An arginine on a loop marks this site on the N-terminal domain of Lon protease 1 from Hydrogenovibrio crunogenus, here paired with a nanobody. Every structure and binding outcome below is computed, not measured.

Target sequence: VFVLALRDVVVFPGMVVPLFVGRPKSMNALNAAMKEDKQIFLVTQKNATEETPTIDNLYQTGVMANILQLLKLPDGTLKVLVEGVKRFELLALNDEENFLTGDIQQVESDEQLDNDGVVLVRTIQERFQDYAALKKKIPSEVLKSVQKITDPNRLVDTISANLKLGIEEKQTLLEILTINDRLEHILKTIETEI

Starting nanobody: EVQLVESGGGLVQPGRSLTLSCAASGFTLSNYVMGWYRQAPGKQRELVAAIYSGGTNYIDSVRGRFTISRDNAKNSIYLQMNSLRPEDTALYYCARGPPIDSPGPDFDYWGQGTQVTVSS

Predicted structure:
Amino acid sequence: VFVLALRDVVVFPGMVVPLFVGRPKSMNALNAAMKEDKQIFLVTQKNATEETPTIDNLYQTGVMANILQLLKLPDGTLKVLVEGVKRFELLALNDEENFLTGDIQQVESDEQLDNDGVVLVRTIQERFQDYAALKKKIPSEVLKSVQKITDPNRLVDTISANLKLGIEEKQTLLEILTINDRLEHILKTIETEI
Amino acid sequence: EVQLVESGGGLVQPGRSLTLSCAASGFTLSNYVMGWYRQAPGKQRELVAAIYSGGTNYIDSVRGRFTISRDNAKNSIYLQMNSLRPEDTALYYCARGPPIDSPGPDFDYWGQGTQVTVSS
């Protein structure tokens, strides 16, 4: 699959985000993906200043994303709107001269919510409201969505995308495999931020 | 604090050359799209040239006459302006654009500008 190494962002499933892309291999990968299935694998760099990332400079978990829109800007860079879909692990990174490709494996995650998880969902929804009231930069549509989301995986990923956290903290949330552990971790994170 | 300081403007005759400089502080210039914009009186700012890791880009009216360049050691960009014309008269701004391969704001930091006047 085509790979886009990202700086300063962790993309979660369901997250829609505009990206400004200017590295030659990144632009070539996007253009190539547009000619195929309009999908690209997004993975975050461990060191954002690394211009030529290798597999050791990338986190191991990323997301497959749909390319919703691709625009060439007057400055010559690309503005791309992507939507994260599903978690994958990066097994190998291939430098294809013009672009990066990767061998990826779908992450098997435990989607089963236990009884403690059901209680945590409601608590997390309430705590996120408190968090949002303090930070004031959370869009009202996100607040409304969080209260309406019935799928715990979607809930956690939506909240994770909208918390004001550093990259390492966001990447930790992305990498937790079980929904119950994600719920516990995100609750702790929200409470620390309040 | 992010700061962009332009210099090198002045009054020149048509056909002559100038080099504009922009010294950046508070960030690592090479991680961003950097650009030169200009604004003539009563007009909107327009992109003139941009430089980023993927290359350079110019508007058609300056292509072949202007050259944008970057010196990472001095954390500076330059605009070499050759064969200047009266229509190049404007206030020239250095600007920082988004970080490359990231979400980011559009051009979010601007210098104070340096005036270039091309006239007999």

Numbering is sequential along each chain, not by an antibody scheme, and all edits are to the binder. Initially, the binder's CDR3 lies against that arginine, target R7, and target residues L19 to R23. Binder V33, L47, A50 and N57 gather around target D75.

## Candidate 1

Q: What does N31->Q + Y52->M + S102->Y do?

A: It gives a far poorer predicted binder. Previously, Y52 in CDR2 hydrogen-bonds to the backbone of target G76, and S102 in CDR3 pairs backbones with target F20. The edited nanobody cannot be placed reliably, so contacts cannot assign the blame.

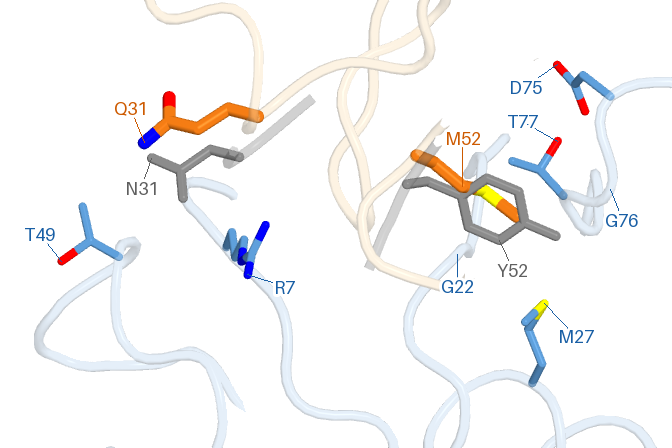
Y52->M and N31->Q near target R7, T49 and G76, with old side chains gray, new ones orange and target residues blue. Throughout, dashed lines are the polar contacts of just the one model drawn; only those that persist from model to model count as bonds in the text.

## Candidate 2

Q: How does G54->H fare?

A: This is a much poorer predicted binder, with no dependable pose. G54 in CDR2 shares a backbone hydrogen bond with target G22, and so close an approach may leave no room for a ring.

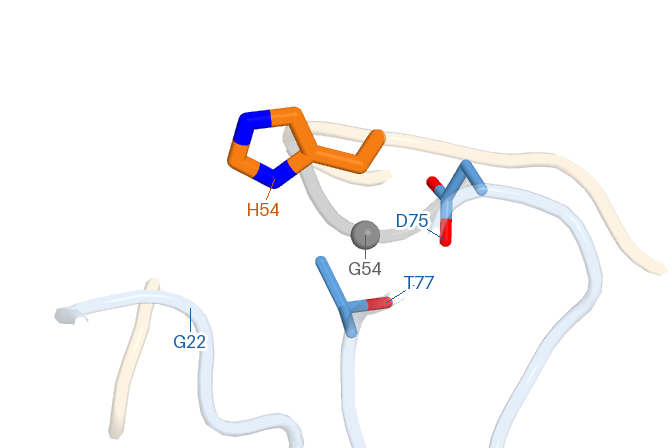
G54->H near target G22, D75 and T77, with the old binder laid onto the new pose.

## Candidate 3

Q: What follows from P99->L + I100->L + G104->S, all in CDR3?

A: A far better predicted binder results and becomes the running best. Where P99 only grazes target F20, L99 packs against target R7, plausibly using the arginine's hydrocarbon stem. L100 keeps isoleucine's contacts, and S104 stays peripheral. No edit is tested alone.

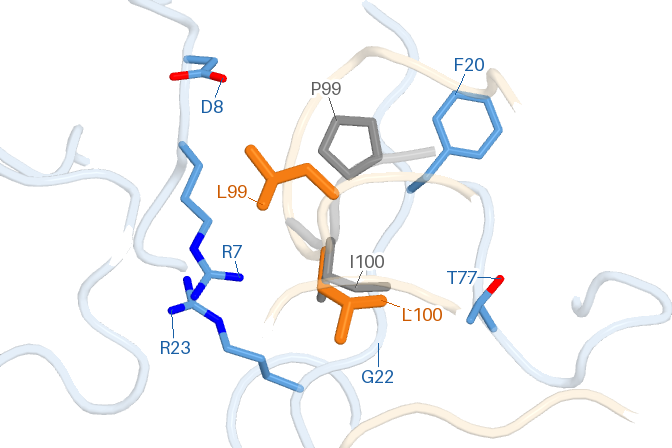
I100->L and P99->L beside target R7, F20, G22 and R23.

## Candidate 4

Q: What about N31->S + Y52->S + L100->P?

A: The candidate is a poorer predicted binder than the running best. S31 loses the hydrogen bonds N31 now makes to target R7 and T49, S52 gives up the tyrosine's broad packing, and P100 leaves target R23. The separate costs are unknown.

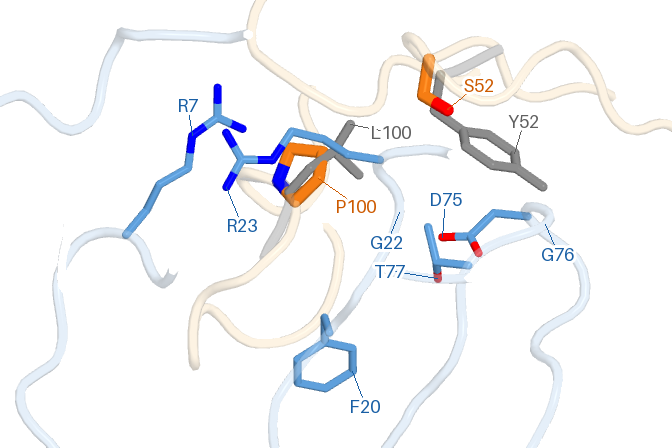
L100->P and Y52->S near target R7, G22, R23 and G76.

## Candidate 5

Q: How does L99->P + L100->I + P103->A compare?

A: It is a far poorer predicted binder. Restoring P99 removes its packing on target R7, while A103 still touches target V9 but no longer L19. Both losses of nonpolar contact may contribute.

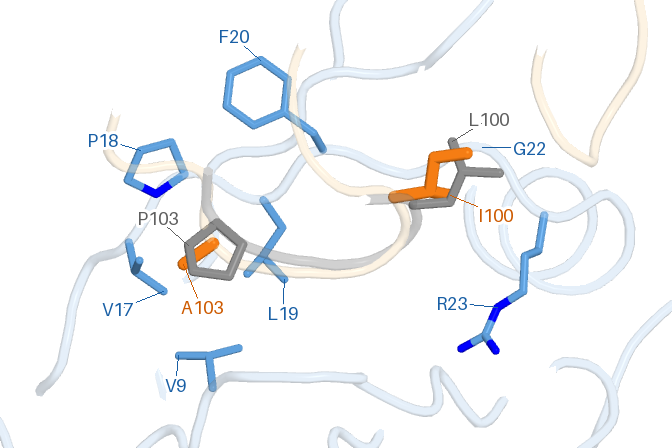
L100->I and P103->A near target V9, L19 and G22.

## Candidate 6

Q: What happens with V33->Y + D101->E + P103->W?

A: The nanobody becomes a much poorer predicted binder and finds no convincing placement. In the running best, D101 forms a salt bridge with target R23 and hydrogen-bonds to target S26 and nearby backbone. Glutamate's extra carbon could upset that geometry, or either new ring could crowd the interface.

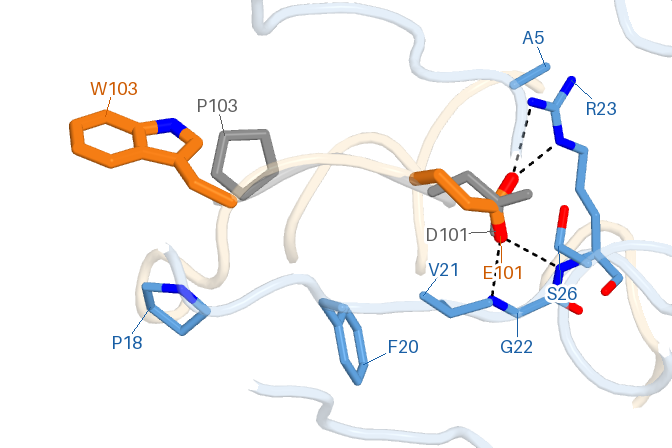
D101->E and P103->W near target F20, R23 and S26.

## Candidate 7

Q: Where does Y52->R + N57->Q + S102->T lead?

A: It leads to a far poorer predicted binder. Q57 loses the hydrogen bond to target P74's backbone, and binder N31 lets go of target R7. R52 retains much of the tyrosine's contact and T102 all of the serine's, so the size of the drop is hard to explain.

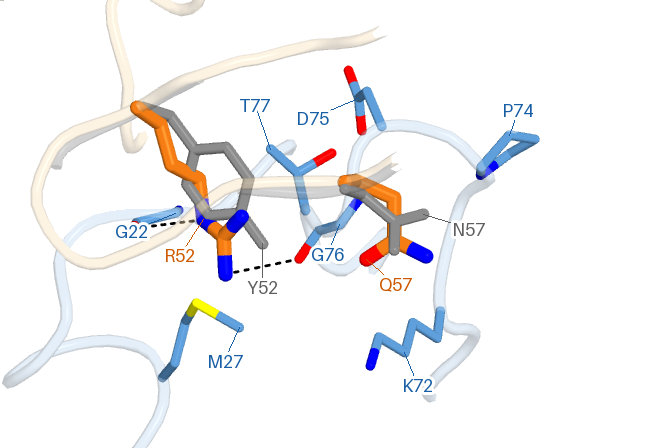
Y52->R and N57->Q near target G22, P74, D75 and G76.

## Candidate 8

Q: What is the effect of N31->S + L99->V + P103->A?

A: The result is a much poorer predicted binder. V99 still packs on target R7, but A103 again loses target L19. New hydrogen bonds to target D8 and E51 apparently fail to compensate.

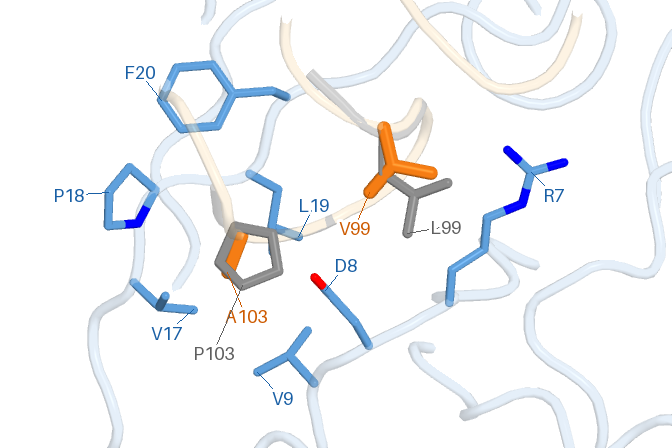
P103->A and L99->V near target R7, D8, V9 and L19.

## Candidate 9

Q: What does S102->W do alone?

A: It makes a far poorer predicted binder, without a reliable pose. S102 sits against target R7 while pairing backbones with target F20, probably too tight a spot for a large ring. Candidate 1's tyrosine fits that reading.

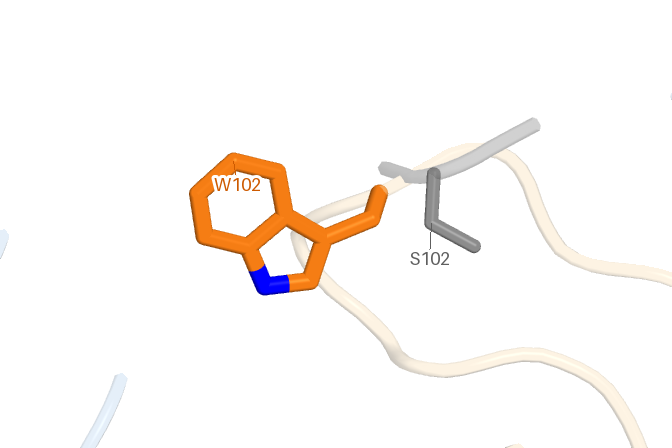
S102->W, with the old binder laid onto the new pose.

## Candidate 10

Q: How does N31->S + Y52->S + F107->Y turn out?

A: This is a better predicted binder, and all three edits carry forward. Y107, with its added hydroxyl, hydrogen-bonds to and packs on target D75, which phenylalanine hardly reaches. S31 in CDR1 bonds to target R7 and E51, while S52 has no lasting contact. Candidate 4 shares both serines, so the difference likely lies in gaining Y107, keeping L100, or both.

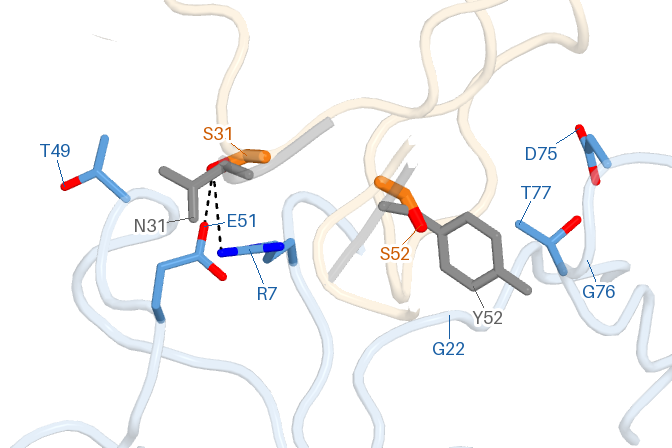
N31->S and Y52->S near target R7, G22, E51 and G76.

## Candidate 11

Q: What comes of L100->I + P103->A + S104->G?

A: It is about as good a predicted binder, and the running best stays. I100 keeps target R7 and G22, A103 keeps target V9, and G104 remains marginal. Contact with target L19 goes again, so that loss alone seems insufficient to explain candidates 5 and 8.

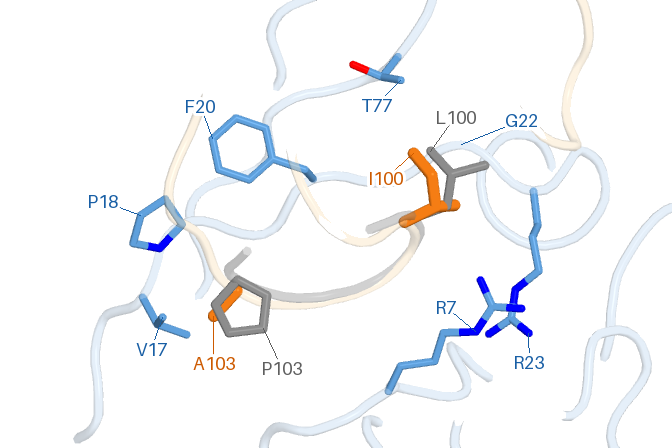
L100->I and P103->A near target R7, P18, F20 and G22.

## Candidate 12

Q: How does L99->Y fare?

A: A slightly better predicted binder emerges as the new running best. Tyrosine preserves the leucine's packing on target R7 and D8 and adds a hydrogen bond to target A48's backbone, which may explain the small gain.

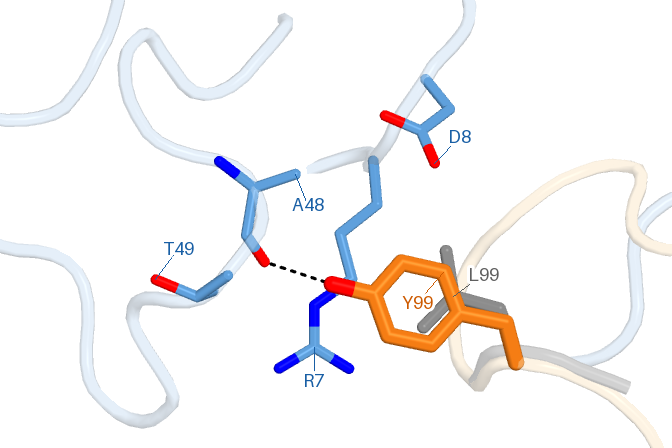
L99->Y among target R7, D8, A48 and T49.

## Candidate 13

Q: What happens with S31->K?

A: Lysine makes a poorer predicted binder. It trades hydrogen bonds to target R7 and E51 for packing on target T49. It forms no salt bridge with that glutamate, perhaps being too long or repelled by the arginine.

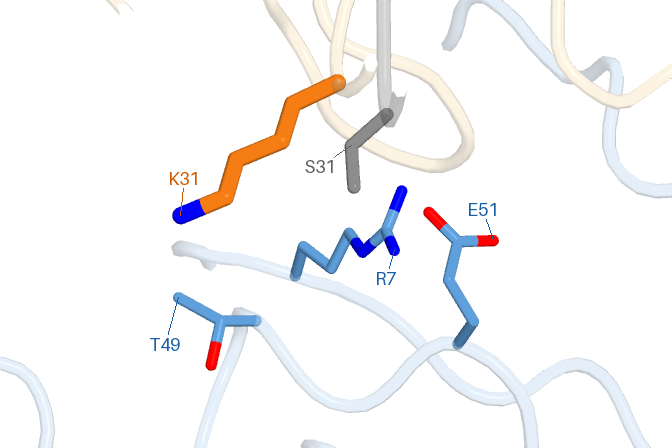
S31->K near target R7, T49 and E51.

## Candidate 14

Q: What about N57->Q + Y99->S + S102->T?

A: This candidate is a far poorer predicted binder. Little S99 loses target R7, D8 and A48, and binder S31 loses its hydrogen bonds. Lost packing is a plausible cause, though Q57 and T102 also appear in candidate 7 and may share the blame.

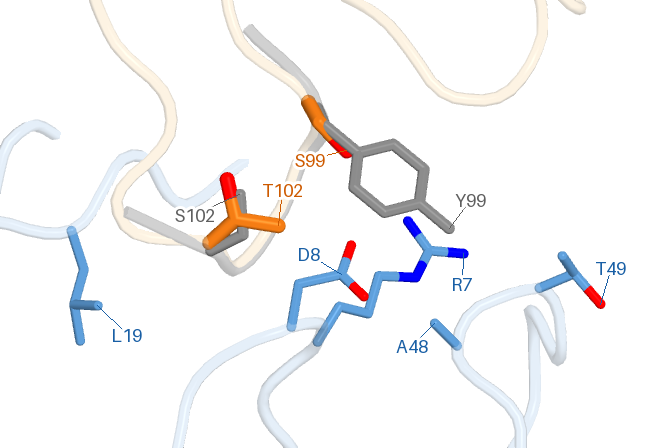
S102->T and Y99->S near target R7, D8, L19 and A48.

## Candidate 15

Q: How does S31->Y + N57->H + L100->H compare?

A: It is a poorer predicted binder. Like lysine, Y31 rests on target T49 and forfeits the bonds to target R7 and E51. H57 gains a bond to target P74's backbone and H100 touches target R23, apparently without making up the loss.

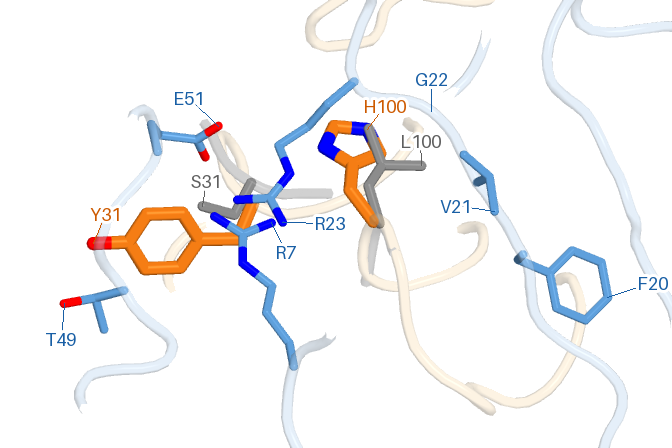
L100->H and S31->Y near target R7, R23, T49 and E51.

## What the target wants

The best design overall is candidate 12, a far better predicted binder than the start. It carries N31->S + Y52->S + P99->Y + I100->L + G104->S + F107->Y.

Final sequence: EVQLVESGGGLVQPGRSLTLSCAASGFTLSSYVMGWYRQAPGKQRELVAAISSGGTNYIDSVRGRFTISRDNAKNSIYLQMNSLRPEDTALYYCARGPYLDSPSPDYDYWGQGTQVTVSS

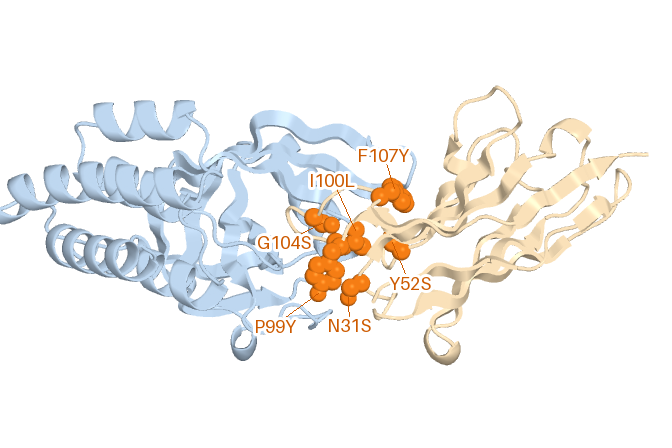
The whole final complex, target pale blue and binder pale orange, with side chains that differ from the start as orange spheres.

The predictions favor a CDR3 whose backbone pairs with target R7 and F20, with binder D101 engaging target R23 and S26 and a small serine at binder position 102. At binder position 99 they favor leucine or, slightly more, tyrosine against target R7. A short polar side chain at binder position 31 suits target R7 and E51. Binder Y107 appears to suit target D75, though it is never tested alone.

In the binder, the predictions disfavor bulky rings at positions 54 and 102 and long side chains at 31. Less certainly, because those edits come in groups, they also disfavor shrinking residue 99 or lengthening D101.